# Designing a nanobody against ribose 5-phosphate isomerase B

The target is ribose 5-phosphate isomerase B: MKIFIGSDHAGFGVKGELIEYLKSLPYEAFDCGPYEYNHEDDYPDFISQVAREVSNDPLNSRGIILGFSGQGEAMVANRFPNVRCAVFYGGTKHILTLSREHNDANMLSIGAHFVTTQEAKQAVELWLHTDFTNEERHIRRIKKIEQYD

The starting nanobody, numbered sequentially along its chain: EVQLVESGGGLVQPGGSLRLSCAASGFTVSKAYISWVRQAPGKGLEWIGRILFSGDAVYNPSLKSLVTISRDNSKNTLYLQMNSLRAEDTATYYCAKSKKKVGISPSGLSGLDYWGQGTTVTVSS

Predicted structure:
Amino acid sequence: MKIFIGSDHAGFGVKGELIEYLKSLPYEAFDCGPYEYNHEDDYPDFISQVAREVSNDPLNSRGIILGFSGQGEAMVANRFPNVRCAVFYGGTKHILTLSREHNDANMLSIGAHFVTTQEAKQAVELWLHTDFTNEERHIRRIKKIEQYD
Amino acid sequence: EVQLVESGGGLVQPGGSLRLSCAASGFTVSKAYISWVRQAPGKGLEWIGRILFSGDAVYNPSLKSLVTISRDNSKNTLYLQMNSLRAEDTATYYCAKSKKKVGISPSGLSGLDYWGQGTTVTVSS
């Protein structure tokens, strides 16, 4: 399983911590940038790189993207075919398990302003380890989403 | 050396509850991915669930309403709480640890390298 990760300036610090965390685990983690802090950068420039990788290999890759609220990043990601991006900005972690179990989400957008680094690590761990249930109703609905690609 | 020792099995009536323990030595339970697995007589292995570094657990979807996995870091021990037990829950229950990685496999059985001896649960009238 390959894990692609990207951010804008708002997610830059949390991205760095997540990459170190993922490399301490048996995951192949790839940093799609930015590689230096730039408070004027634009999230689509980096998020699109993560989304393209997942779009090209959705079964064998996952994407983790970070921004201020995570909303714009998810909007970029969801423009790519085969990408299903969920958003987490704190609150109940049950939304993370639902995004995997019901929606087969292959990207997770994190609102770095609204979570601690520890919360982001825990969210990513739970999300990566939660399986899609493969129930017929979920598969059917996902195929309907794909009709709009 | 890595060791896992299950306990708490025994005879229980249908509808009953039971808590199994997995005492770990040679590693720290909060820094490992540890699974519960069961094997009914004459059947294959069935993955029950896994505890994560955070203490959250992930479960086999078919069993997740029946079981709860937890741990006590001060005792270096993992637990499996089972409720509303049925005859089909009769099995040998194991805890198991991977050597280095946790797969994102649907079954959860891949890469389990260290196994306990098991504890037997019999659900019978």

All structures, and all verdicts on whether binding rises, falls or holds, are computed rather than measured.

## The CDR2 loop

Problem: Could mutating the binder's leucine 52 to isoleucine and valine 58 to alanine weaken the interaction?

Solution: Yes, it is predicted to, so the starting design remains the reference, the best design so far. There, Leu52 rests against target Glu125, Leu126 and His129, and Val58 also meets His129. The mutant cannot be placed confidently. Reshaping one side chain and shortening the other may spoil their shared fit.

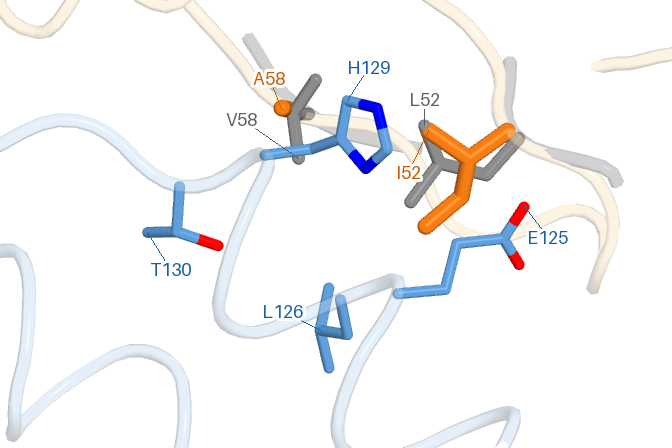
Leucine 52 to isoleucine and valine 58 to alanine near target Glu125, Leu126 and His129, with old side chains gray, new ones orange and target residues blue. Only one of the repeated predictions is pictured each time, with dashes for its possible hydrogen bonds; the text counts only contacts that most of the models share.

Problem: Does binding survive phenylalanine 53 to leucine and serine 110 to glutamate intact?

Solution: Yes, and predicted binding improves, making this the new reference. Leu53 keeps the backbone hydrogen bond to target Glu125 and leans on that residue, whereas Phe53 lay against target Leu25. Position 110 has no steady contact before or after. That suggests the smaller leucine matters more, though the trial cannot separate the two mutations.

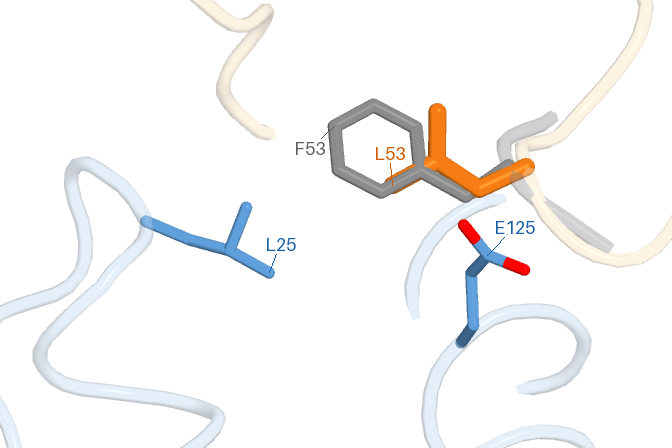
Phenylalanine 53 to leucine beside target Leu25 and Glu125.

Problem: What do serine 54 to aspartate and valine 58 to asparagine do to the interaction?

Solution: They are expected to loosen it greatly, and both are dropped. Ser54 touches target Gln122 and hydrogen-bonds to Glu125, while Val58 sits against target His129. No reliable pose emerges for the mutant. Aspartate might repel Glu125, and asparagine might suit valine's niche poorly.

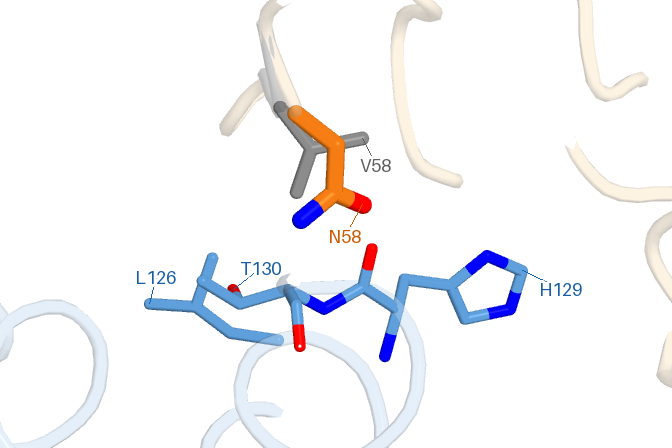
Valine 58 to asparagine, overlaid on the earlier pose near target Leu126, His129 and Thr130.

Problem: Does leucine 52 to phenylalanine hurt or help binding?

Solution: It hurts predicted binding badly, so Leu52 stays. Leucine nestles among target Glu125, Leu126 and His129, but with phenylalanine the binder finds no convincing placement. Both are hydrophobic, so the ring's size or shape is the likely trouble.

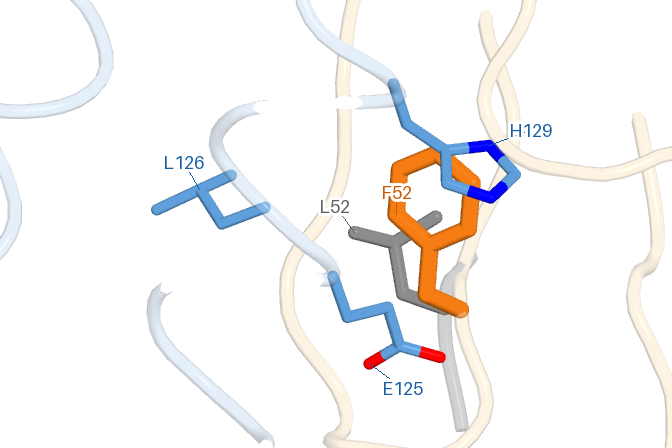
Leucine 52 to phenylalanine, overlaid on the earlier pose beside target Glu125, Leu126 and His129.

## CDR1 and CDR3 alongside CDR2

Problem: Could valine 58 to isoleucine and lysine 101 to tyrosine weaken the interaction?

Solution: Yes, the modelled interaction is far weaker, and the reference stands. Val58 touches target His129, while Lys101 has no stable partner in this reference. Both replacements add bulk, but the mutant's pose is too uncertain for contacts to explain the loss.

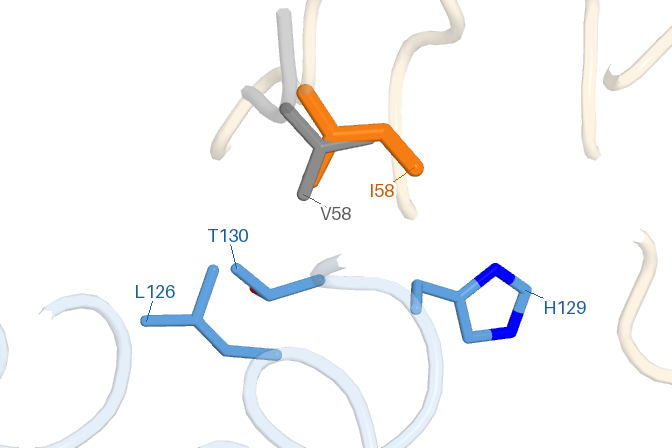
Valine 58 to isoleucine near target Leu126, His129 and Thr130.

Problem: Does binding hold up after tyrosine 33 to arginine and aspartate 56 to glutamine?

Solution: No, it is predicted to fall sharply, and neither is kept. Tyr33 hydrogen-bonds to target Glu125 and lies against it and His129, while Asp56 forms a salt bridge with target Lys93. The mutant has no dependable pose. Glutamine lacks the charge for that bridge, and flexible arginine may be a poor substitute for a flat ring.

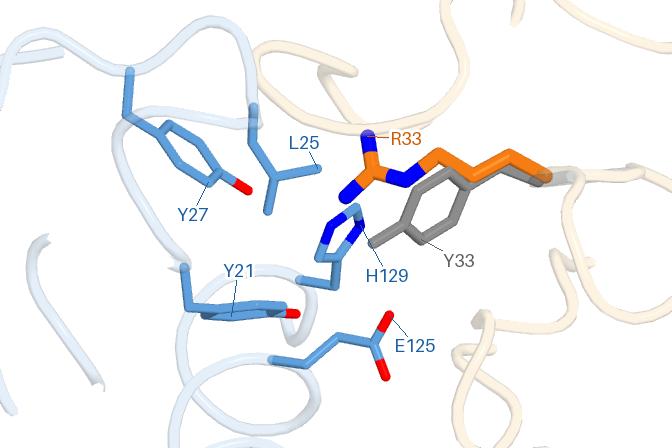
Tyrosine 33 to arginine, overlaid on the earlier pose near target Glu125 and His129.

Problem: How do isoleucine 104 to proline and proline 106 to serine affect the interaction?

Solution: They tighten it in the prediction, and both join the reference. Ile104 touched only target Tyr27 in the previous reference, whereas Pro104 reaches Met1, Tyr27 and Leu128. Position 106 just grazes target Asp131 either way. Proline's compact ring plausibly suits this hydrophobic patch, although freeing the backbone at 106 could also help.

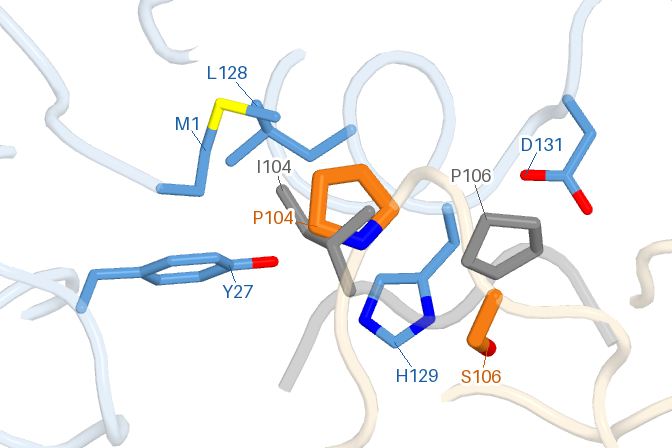
Isoleucine 104 to proline and proline 106 to serine, with target Met1, Tyr27, Leu128 and Asp131.

Problem: On this updated reference, does leucine 52 to phenylalanine help or hurt?

Solution: It again does heavy damage to predicted binding and is discarded. Leu52 still contacts target Glu125, Leu126 and His129, and the mutant again lacks a trustworthy pose. Changing CDR3 apparently makes the ring no easier to accommodate.

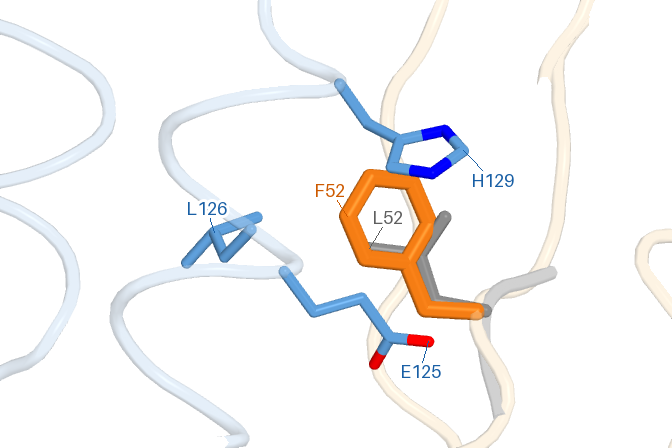
Leucine 52 to phenylalanine, superimposed on the earlier pose with target Glu125, Leu126 and His129.

Problem: Could tyrosine 33 to threonine and lysine 101 to histidine weaken binding?

Solution: Yes, a large loss is expected, so the reference is unchanged. Tyr33 spans target Glu125 and His129, and Lys101 now lies along target Leu25 and Pro26. The mutant's placement is unresolved. Threonine is probably too short to do tyrosine's job, but histidine may share the blame.

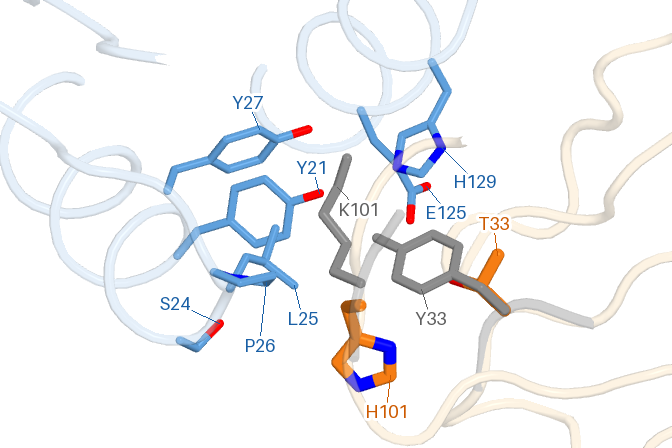
Tyrosine 33 to threonine and lysine 101 to histidine, overlaid on the earlier pose near target Leu25, Pro26, Glu125 and His129.

Problem: Does binding come through valine 58 to isoleucine and proline 104 to isoleucine intact?

Solution: No, computed binding weakens, and the pair is set aside. Ile58 keeps valine's contact with target His129. Ile104 also meets His129, giving up proline's contacts with target Met1, Tyr27 and Leu128, while binder Pro61 loses target Thr133. The lost packing may explain the decline, though neither mutation is isolated.

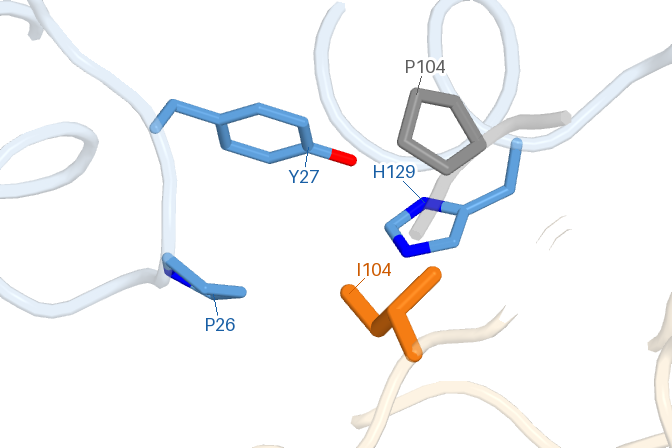
Proline 104 to isoleucine near target Pro26, Tyr27 and His129, with the old binder overlaid on the new pose.

Problem: What do arginine 50 to glutamine and lysine 101 to valine do to the interaction?

Solution: They loosen the modelled interaction and are not carried forward. Arg50 hydrogen-bonds to target His129, which Gln50 only brushes. Val101 retains lysine's contact with target Leu25 but misses Pro26. Both replacements are shorter, so reach may be what is lacking.

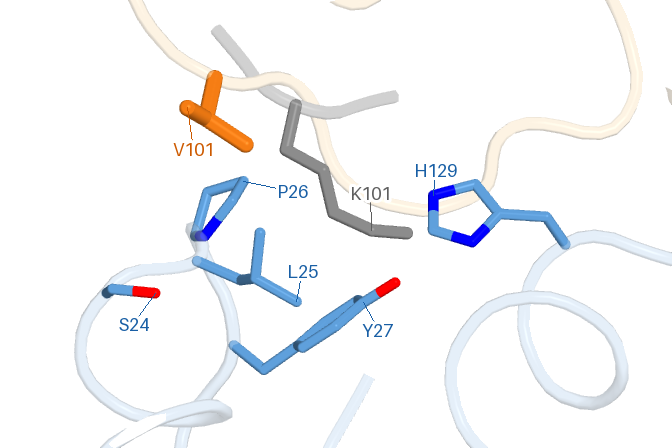
Lysine 101 to valine beside target Ser24, Leu25 and Pro26.

## CDR2 from position 53 to 58

Problem: Do aspartate 56 to asparagine and valine 58 to isoleucine hurt or help binding?

Solution: They hurt predicted binding severely, and the reference stays. Asp56 pairs with target Lys93 and Val58 meets target His129, but the mutant cannot be positioned reliably. Asparagine is close to aspartate in shape, which suggests that charge matters, although isoleucine's extra bulk may contribute.

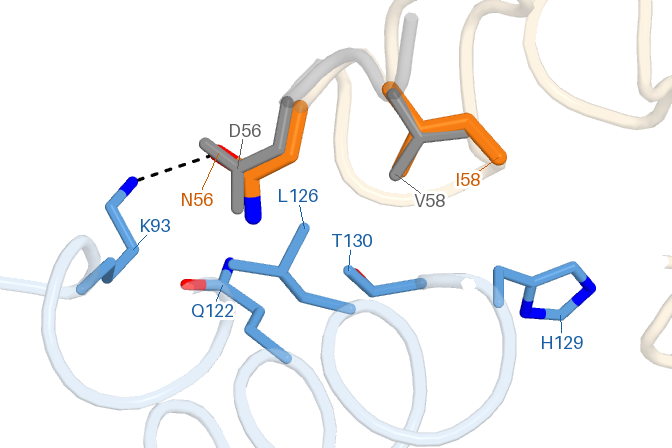
Aspartate 56 to asparagine and valine 58 to isoleucine, with target Lys93, Leu126 and His129.

Problem: Could leucine 53 to valine and aspartate 56 to glycine weaken the interaction?

Solution: Yes, it is predicted to be much weaker, so both are rejected. Val53 preserves the backbone hydrogen bond to target Glu125 but moves its packing from Glu125 to Leu25. Gly56 loses the salt bridge to target Lys93, gains no steady contact, and the binder shifts. This fits an anchoring role for Asp56 without proving it.

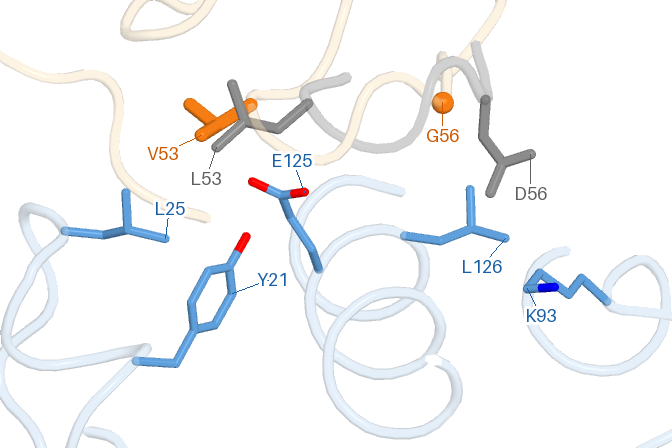
Leucine 53 to valine and aspartate 56 to glycine, with target Leu25, Lys93 and Glu125.

Problem: Does binding survive serine 54 to leucine intact?

Solution: Yes, and it is expected to improve, so Leu54 enters the reference. Serine touched target Gln122 and hydrogen-bonded to Glu125. Leucine spreads across target Tyr21, Lys121, Gln122 and Glu125, with backbone hydrogen bonds to the latter two. Glu125 loses its hydrogen bonds to the side chains of binder Ser54 and Tyr33, along with its packing against Leu53. Covering a ring and the carbon stems of long polar side chains appears to outweigh those losses.

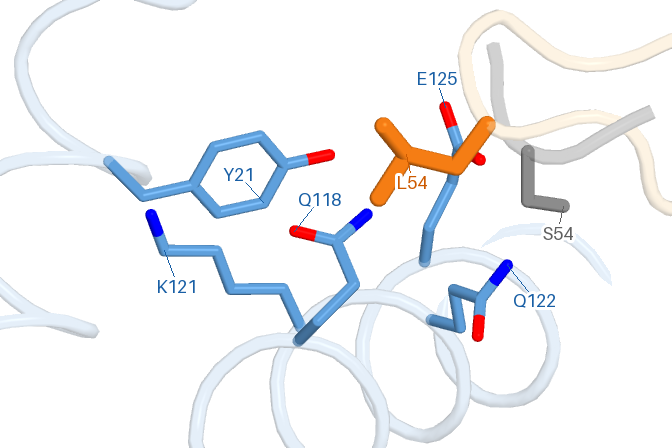
Serine 54 to leucine among target Tyr21, Lys121, Gln122 and Glu125.

Problem: What happens to the interaction with leucine 54 to glutamate and valine 58 to glutamine?

Solution: It loosens greatly in the prediction, and neither mutation is kept. Glu54 retains leucine's contacts and adds hydrogen bonds to target Tyr21 and Gln118. Gln58 still touches target His129 and now bonds to its backbone, while binder Tyr33 regains its bond to target Glu125. The contacts alone do not explain the loss. Burying polar groups, including a negative charge near Glu125, may cost more than the new bonds return.

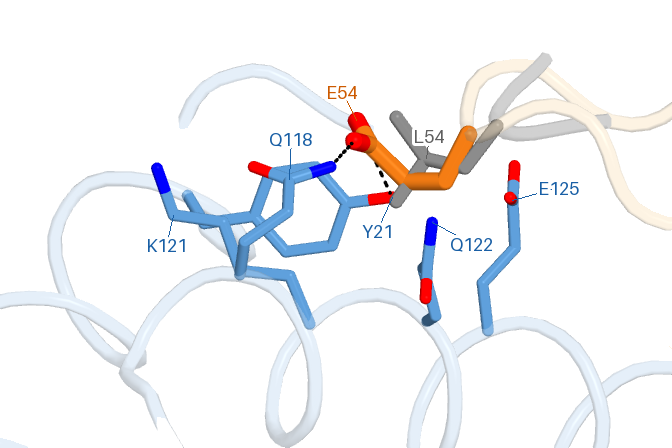
Leucine 54 to glutamate among target Tyr21, Gln118, Lys121, Gln122 and Glu125.

## The whole interface

The best design overall is: EVQLVESGGGLVQPGGSLRLSCAASGFTVSKAYISWVRQAPGKGLEWIGRILLLGDAVYNPSLKSLVTISRDNSKNTLYLQMNSLRAEDTATYYCAKSKKKVGPSSSGLEGLDYWGQGTTVTVSS

It carries phenylalanine 53 to leucine, serine 54 to leucine, isoleucine 104 to proline, proline 106 to serine and serine 110 to glutamate. Its predicted binding is far better than that of the starting design, with moderate confidence in the modelled interface.

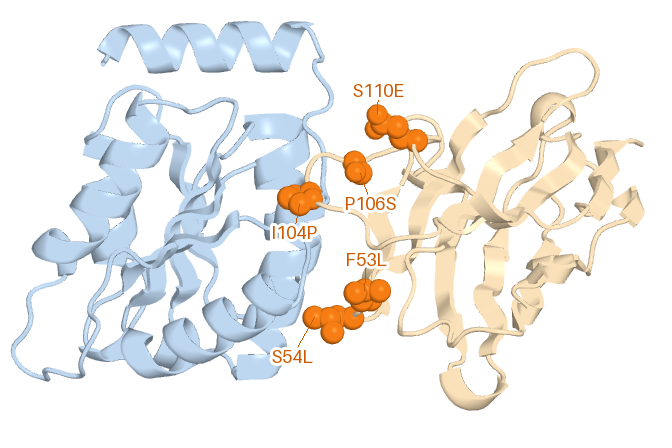
The final complex, with the target pale blue, the binder pale orange and side chains that differ from the start as orange spheres.

The predictions favor modestly sized nonpolar side chains against the target helix that runs through Gln122, Glu125 and His129. The clearest evidence is for binder Leu52 and Leu54, each tested by a single mutation. Leu53 with its backbone bond to target Glu125, Tyr33 and Val58 against target His129, and compact Pro104 on target Met1, Tyr27 and Leu128 are supported only by paired mutations.

Around that core, they favor a negative charge at binder position 56 for target Lys93, and long side chains at 50 and 101. In the final model, Lys101 lies along target Leu25 and Pro26 and hydrogen-bonds to the backbone of Ser24. Framework Lys64 pairs with target Glu101 and Pro61 touches target Thr133, though neither was varied.

The predictions disfavor phenylalanine at 52 and, with the caution that paired mutations require, acidic residues at 54, an uncharged residue at 56, and the tested replacements for Tyr33 and Val58. On this surface, they appear to reward a close nonpolar fit more than extra hydrogen bonds.